# Mutating a helical minibinder against a Bacillaceae HNH protein

The starting design is a 66-residue minibinder with three helices. Its target is an HNH nuclease domain-containing protein from Bacillaceae, possibly a single domain of it. All structures and outcomes here come from computational prediction, and real binding may differ.

Target sequence: MNDVLDYKLVQEYTRVPGYSDYWVDLDQGIIYSIRRGYLKKLKSNLNDSGYYMNTLYDENGSKTFTTHAIVMAAKQQMLINSWLSIGLTVHHRNENPEDNSADNLELRTRTAQALDYKDRLSEQRLGKPRCKVTENDIVDILLDFSDFDGTISKYASVVADKYDMTRINAYLILKRKTWKHVDVNNQQLN

Starting binder: PSEEEEIAKQLKRYLGRMAEEAGPELESIYLDFAQETEELIEAKNYPAAIKSLSELSIIMEIVKNQ

Computed backbone of the complex, before any changes:
Amino acid sequence: MNDVLDYKLVQEYTRVPGYSDYWVDLDQGIIYSIRRGYLKKLKSNLNDSGYYMNTLYDENGSKTFTTHAIVMAAKQQMLINSWLSIGLTVHHRNENPEDNSADNLELRTRTAQALDYKDRLSEQRLGKPRCKVTENDIVDILLDFSDFDGTISKYASVVADKYDMTRINAYLILKRKTWKHVDVNNQQLN
Amino acid sequence: PSEEEEIAKQLKRYLGRMAEEAGPELESIYLDFAQETEELIEAKNYPAAIKSLSELSIIMEIVKNQ
Repeated sequence: MNDVLDYKLVQEYTRVPGYSDYWVDLDQGIIYSIRRGYLKKLKSNLNDSGYYMNTLYDENGSKTFTTHAIVMAAKQQMLINSWLSIGLTVHHRNENPEDNSADNLELRTRTAQALDYKDRLSEQRLGKPRCKVTENDIVDILLDFSDFDGTISKYASVVADKYDMTRINAYLILKRKTWKHVDVNNQQLN
Repeated sequence: PSEEEEIAKQLKRYLGRMAEEAGPELESIYLDFAQETEELIEAKNYPAAIKSLSELSIIMEIVKNQ
């Protein structure tokens, strides 16, 4: 075992979770292997979409990942691609898919999908004419909230089920981010 | 560590990151979902916890862009 190698690994590099033979230079977005007892820079291949790929080996065989997923796993100390199960993806801040430095990588909600969702919301109007929700319904929702024994998120679920809308839309009504013109304090307190 | 323990740790880490991203401006929105998500993780209801986190993330983005 080379004591200089062990010191360098601890001081300059970050281990990939689940792949003890692989270490990342987070500043440069470069993957290194120690499988042969010395530090070796991995060569990356481009996929058809223009992203770099690396193949990692463990005791069970090999698996190929995008380089940015490997760097992100090291950055966050998470298993590679585990963030996909909660709707997060890796985004390159400068839009350069070749720049896999950790500072250029971020986990984002699918912001384009959130923006597309907002565009679809504008066309569909969640809590809106398509759902047949009326201003009187909004008044009822808001007045009934004051008597609800529970959290706003739980009540949003009740509203979503009762009025056939998403919980997101129900929550936005309750948080007064949508249907703001409907005010129960001035006109509907009969 | 078991696969379930690892999933729970990852979900708690993501929830913590959402707290950082919320900052003071979105803290109220974050807190409205944080207790529910933590309870679902503790109950090992991971599909519901993931759905709760996804909804929180979408809501935070919508409000940020207002």

Binder helix 1 lies along the target's Q76 to L88 stretch, which I50 of helix 3 also reaches. Helix 2 and the rest of helix 3 meet a second patch, around target I152, S153 and R167 to K177. There, binder isoleucines rest on I168, Y171 and L172, while D32, E36 and E55 form salt bridges with K175 or R167. Each step mutates the working design, meaning the best binder so far.

## 1. F33->V

Binder F33, in helix 2, rests against target Y171. Scoring F33->V against the target places it far below the working design in predicted binding.

The variant has no reliable pose, so its contacts cannot be read. Valine is much shorter than phenylalanine and favors helices less, so it may leave a gap beside Y171 or unsettle helix 2. F33 stays.

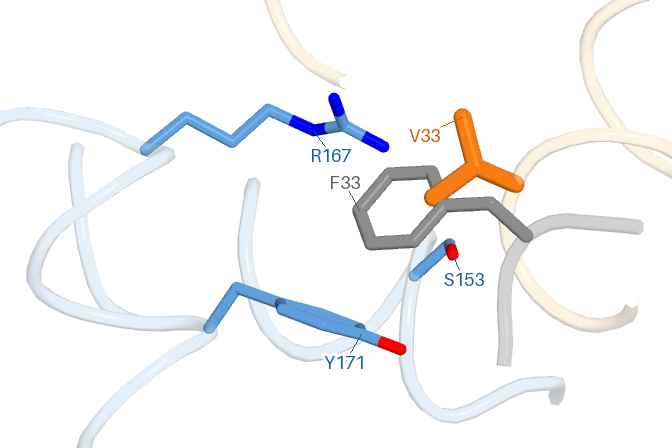
F33->V near target S153, R167 and Y171, with the old side chain gray, the new one orange and target residues blue. Here and below, any dashes link polar atoms that lie close in one sampled model; some don't hold up in repeat predictions, and the text doesn't count them.

## 2. E55->K

Binder E55, in helix 3, lies against target R167 and I168 and forms a salt bridge with R167. If E55->K is introduced, the predicted verdict for binding is severe impairment.

No dependable complex emerges. Lysine replaces a negative charge with a positive one beside R167, probably turning attraction into repulsion. The mutation is dropped.

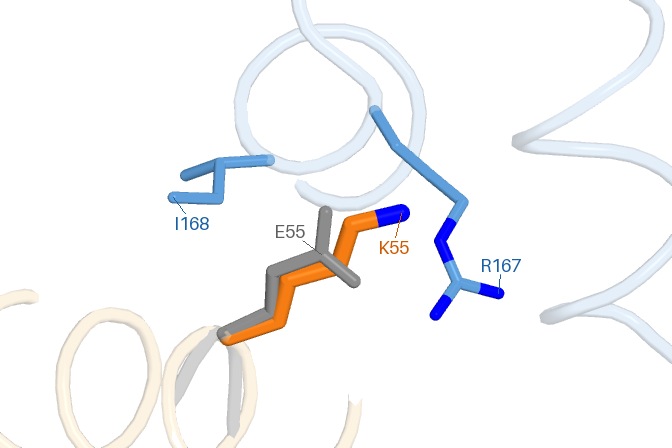
E55->K laid onto the earlier design's pose, with target R167 and I168.

## 3. E55->R

The same binder glutamate, paired with target R167 and touching I168, now becomes arginine. The computed verdict on E55->R is a large loss.

Again the binder cannot be placed with confidence. Two different positive side chains give the same result, which points to charge as the likely cause. E55 is retained.

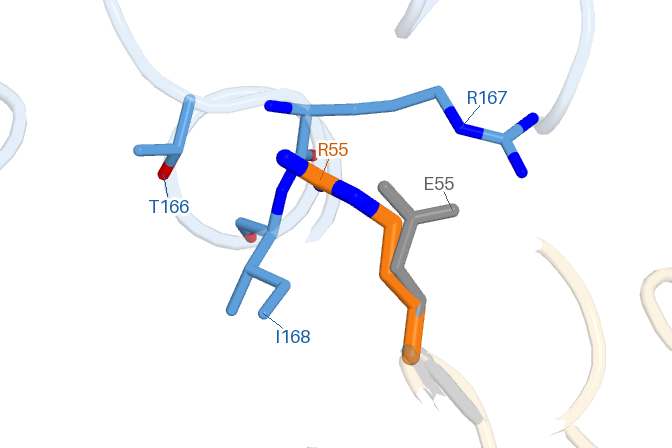
E55->R laid onto the earlier design's pose, with target T166, R167 and I168.

## 4. S57->Y

Binder S57, in helix 3, has no lasting contact with the target. Adding S57->Y to the binder should make binding much tighter, according to the prediction.

Y57 lies against target L88 and T109 and hydrogen-bonds to the T109 backbone. The pose shifts, and helix 1 gains contacts: binder I7 with target S82, L11 with M78, and Q10 through a hydrogen bond to the L79 backbone. Tyrosine seems to span a gap that serine cannot, offering both a ring for packing and a polar tip. This variant becomes the working design.

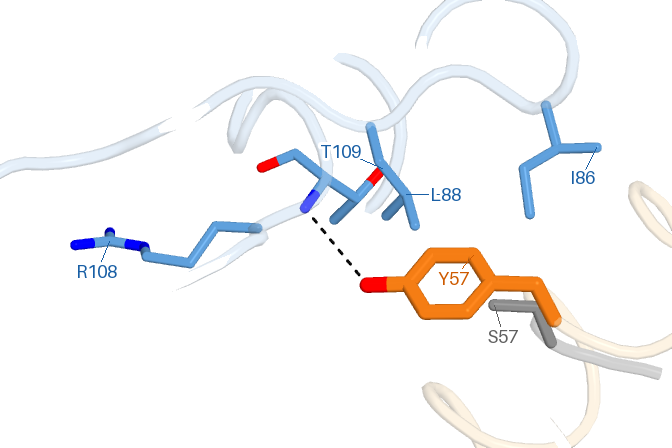
S57->Y with target I86, L88, R108 and T109.

## 5. I50->Y

In the current pose, binder I50 of helix 3 touches target S85. The I50->Y change sharply decreases the binder's predicted affinity for the target.

Y50 meets target L79 instead, and the pose moves. Binder I7 loses S82, while Q10 loses both M78 and its hydrogen bond to the L79 backbone. The larger ring appears to find room at the expense of helix 1's fit. I50 stays.

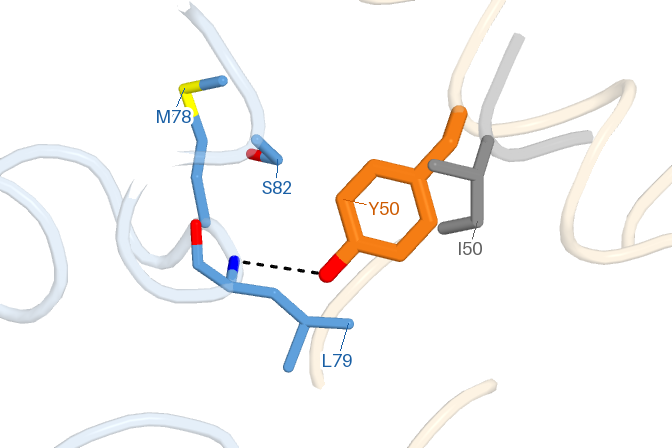
I50->Y with target M78, L79 and S82, the old binder laid onto the new pose.

## 6. D32->V

Binder D32, in helix 2, touches target I152 and Y171, hydrogen-bonds to Y171 and forms a salt bridge with K175. Its backbone also bonds to S153. In modelled binding, the D32->V variant badly underperforms the working design.

The prediction settles on no trustworthy pose. Valine can supply neither the charge for K175 nor an acceptor for the Y171 hydroxyl, which plausibly accounts for the loss. D32 is kept.

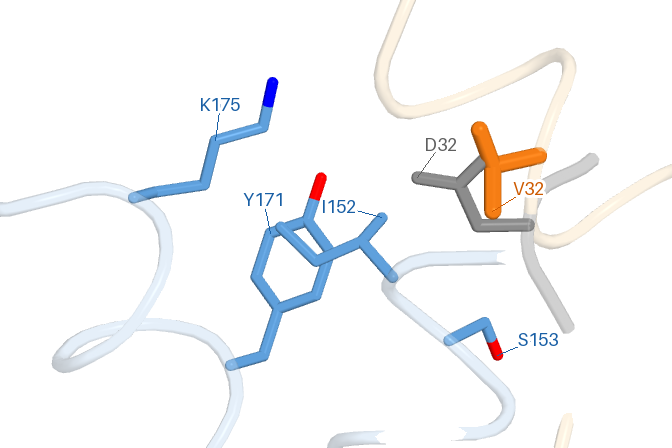
D32->V with target I152, S153, Y171 and K175.

## 7. K9->R

Binder K9, in helix 1, makes no consistent target contact. Scoring K9->R places it above the working design in predicted binding.

R9 keeps the positive charge and likewise stays clear of the target. Elsewhere, binder S52 gains a hydrogen bond to target R167, but the contacts do not explain how this follows from the mutation. R9 joins Y57 in the working design.

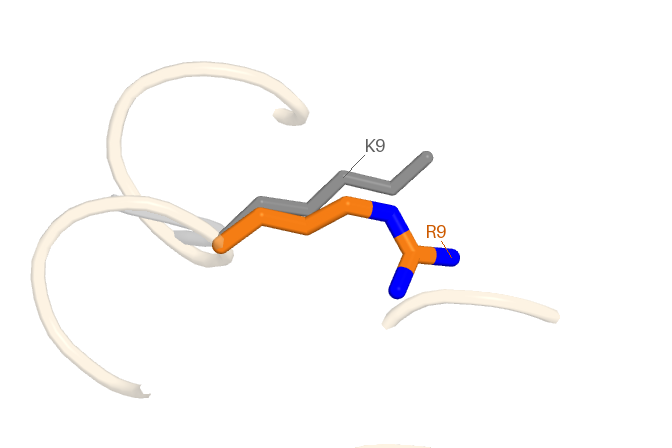
K9->R, with no target residue close enough to draw.

## 8. M18->L

Binder M18, also in helix 1, does not regularly touch the target. If M18->L is introduced, the expected verdict for binding is essentially no change.

L18 makes no steady contact either. Exchanging similarly sized hydrophobic residues away from the interface probably disturbs little. The working design keeps M18.

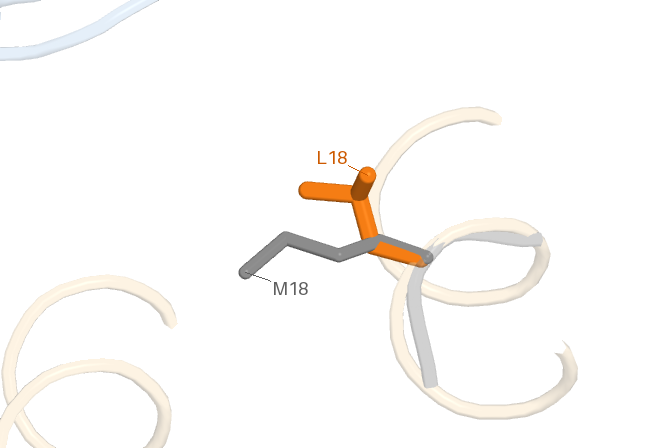
M18->L, with no target residue within drawing range.

## 9. S54->L

Binder S54, in helix 3, sits against target I86. Scored by prediction, S54->L is a heavy loss.

Although larger and more hydrophobic, L54 only grazes I86. Binder I7 picks up target I86, F33 reaches R167 and I62 reaches L121, but E3 and I7 lose L79, and I7 also loses S82. Serine may suit this spot because it is small enough to leave the neighboring helix 1 contacts undisturbed. S54 stays.

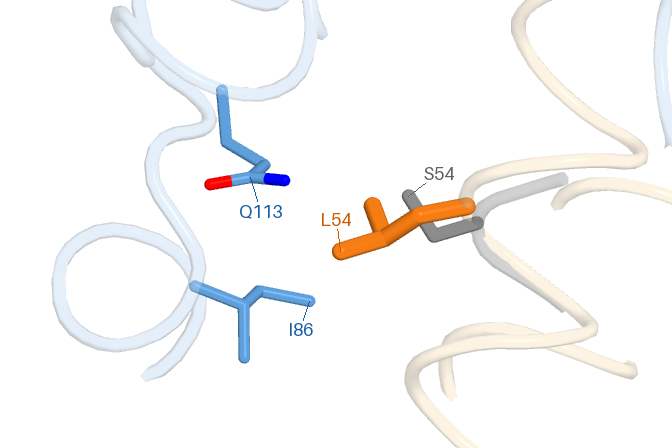
S54->L with target I86 and Q113.

## 10. E6->Y

Binder E6, in helix 1, leans on target L79. Adding E6->Y to the binder is expected to make binding weaker.

Y6 spreads across target P17, Q77, M78 and L79 and hydrogen-bonds to the Q77 backbone. Binder Y14 gains L88, L15 gains I86, and Y57 regains its bond to the T109 backbone. However, Q10 loses M78 and its bond to the L79 backbone, and R13 loses its bond to the Q77 backbone. The ring seems to displace neighbors whose interactions are worth more than its own. The mutation is dropped.

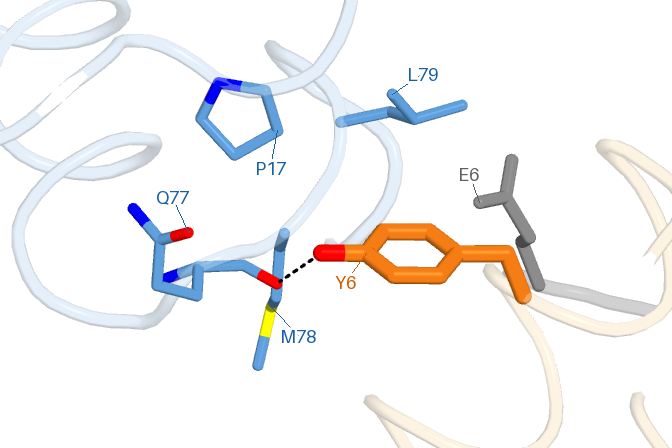
E6->Y with target P17, Q77, M78 and L79.

## 11. E6->Q

Binder E6, still against target L79, next becomes glutamine. The E6->Q change leaves predicted affinity for the target about where it was.

Q6 only brushes L79. Since glutamine keeps glutamate's shape without its charge, bulk is a likelier explanation than lost charge for the tyrosine result. E6 remains.

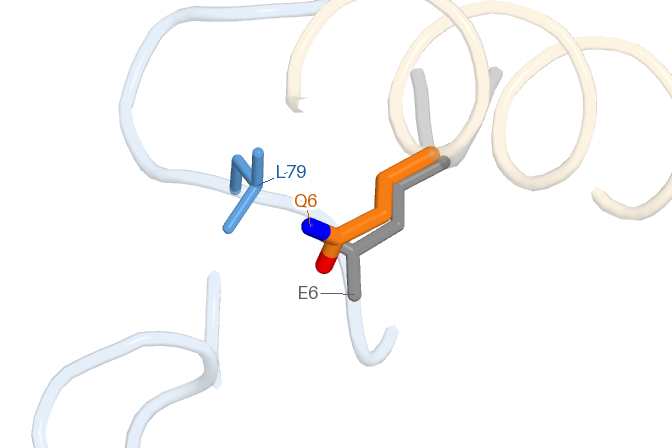
E6->Q with target L79.

## 12. I29->V

Binder I29, in helix 2, contacts target Y171. The I29->V variant's computed binding roughly parallels that of the working design.

V29 still reaches Y171, so one carbon fewer appears tolerable. The hydrogen bond from binder S52 to target R167 disappears at no clear cost, which cautions against crediting it for the gain in step 7. I29 is retained.

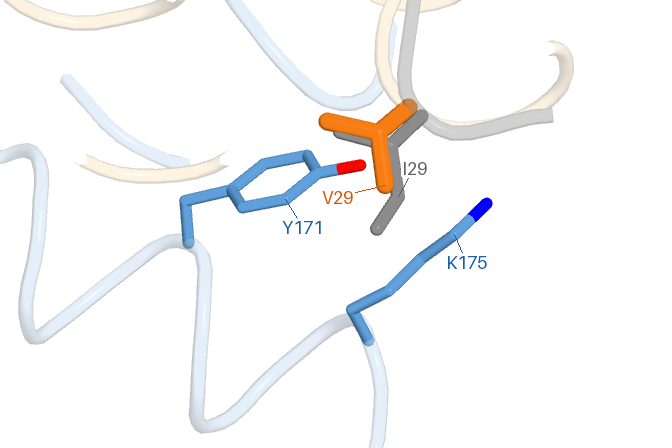
I29->V with target Y171 and K175.

## 13. Y14->S

Binder Y14, in helix 1, nestles against target Q76, M78 and L107. Scoring Y14->S puts its predicted binding far below the working design's.

S14 touches Q76 and hydrogen-bonds to its side chain and backbone, but reaches neither M78 nor L107. Binder F33 gains R167, while E3 and I7 lose L79 and I7 loses S82. The new hydrogen bonds apparently cannot replace a ring covering hydrophobic surface. Y14 stays.

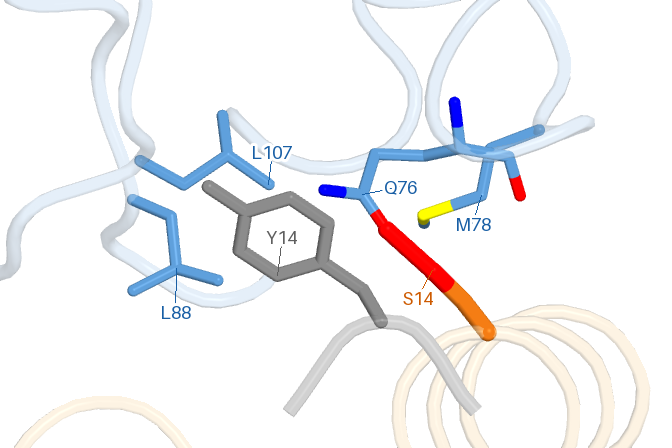
Y14->S with target Q76, M78, L88 and L107.

## 14. S54->D

Binder S54, the helix 3 serine against target I86, now becomes aspartate. With S54->D, the modelled verdict for binding is strong impairment.

D54 touches target T109 and T111 and hydrogen-bonds to T109, and the pose shifts. Binder E6 gains M78, I7 gains I86, and Q10 bonds to Q76. As with leucine, though, E3 and I7 lose L79 and I7 loses S82. That a hydrophobic and an acidic replacement cost the same contacts suggests the position needs a small side chain. S54 is kept.

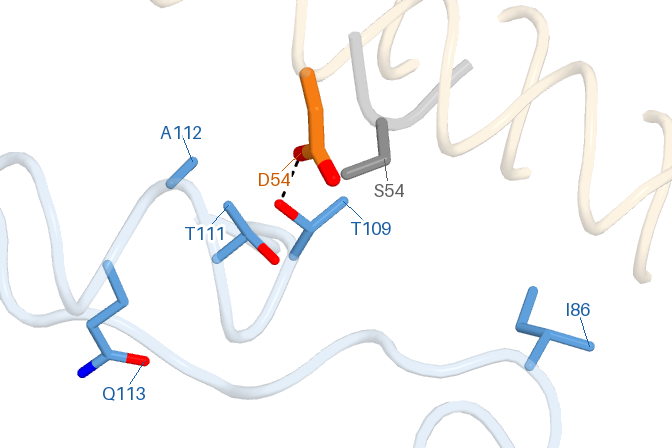
S54->D with target I86, T109, T111 and Q113.

## 15. E55->S

Binder E55, which touches target I168 and pairs with R167, is shortened to serine. The computed verdict on E55->S is a loss.

S55 keeps I168 but has no contact with R167, and binder S52 also loses its bond to that arginine. Binder L15 gains target I86. The penalty is milder than with lysine or arginine, consistent with removing an attraction without adding repulsion. The mutation is not carried forward.

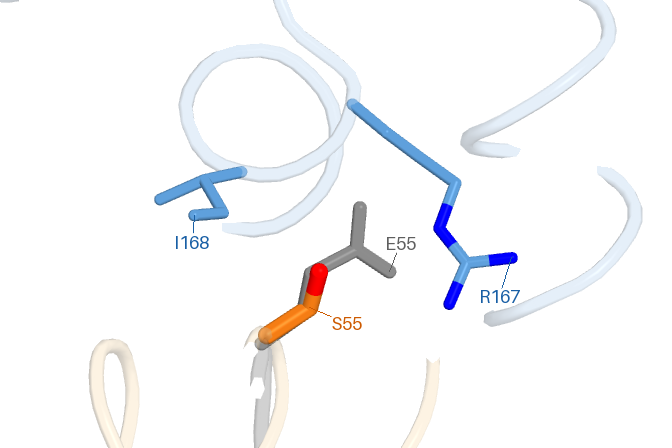
E55->S with target R167 and I168.

## 16. E55->A

Binder E55, with the same I168 contact and R167 salt bridge, becomes alanine. Adding E55->A should weaken binding, by the prediction.

A55 touches only I168, and new contacts of binder Y14 with target L88 and L15 with I86 do not compensate. Alanine favors helices yet loses ground as serine does, so the missing salt bridge is the likely cause. E55 stays.

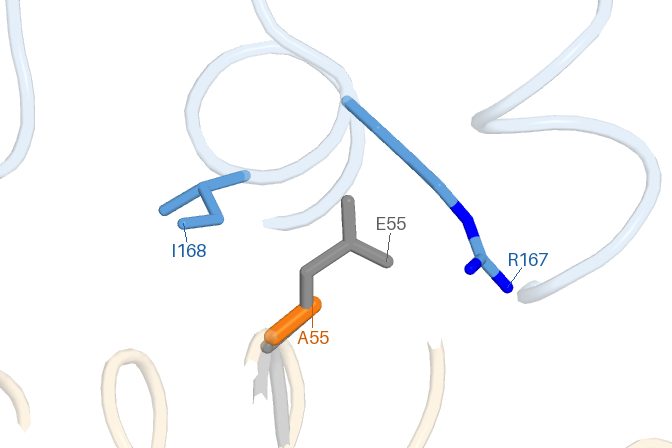
E55->A with target R167 and I168.

## What this target wants from a binder

The best design carries S57->Y and K9->R. It is predicted to bind far better than the start, with a confidently modelled interface.

Final binder: PSEEEEIARQLKRYLGRMAEEAGPELESIYLDFAQETEELIEAKNYPAAIKSLSELYIIMEIVKNQ

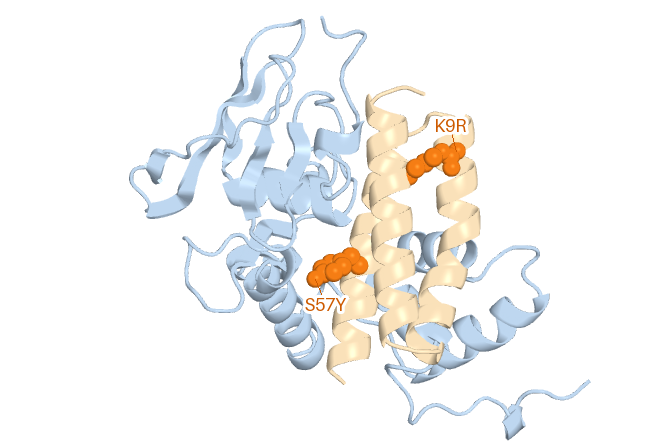
The final complex, with the target pale blue, the binder pale orange and the side chains that differ from the start as orange spheres.

On the target's first patch, the predictions favor large aromatic side chains at two binder positions: Y14 over target M78 and L107, and Y57 reaching L88 and T109. Between them and the rest of this patch, fit matters more than added bulk. Small S54 against target I86 and I50 against S85 appear to let helix 1 lie along L79 and S82, with Q10 and R13 bonding to the target backbone.

On the second patch, the predictions favor acids facing the target's positive charges, particularly binder D32 at K175 and E55 at R167, with F33 against Y171. Binder I58, I59 and I62 add hydrophobic contact around target I168 and L172, though they are untested. Arginine is preferred to lysine at binder position 9 for reasons the contacts leave open, while conservative swaps at 6, 18 and 29 make little difference.

The predictions disfavor removing the acid at 32 or 55, and especially a positive charge at 55. They also disfavor shrinking the rings at 14 and 33, or enlarging 6, 50 and 54, where new contacts come at the cost of established ones along helix 1.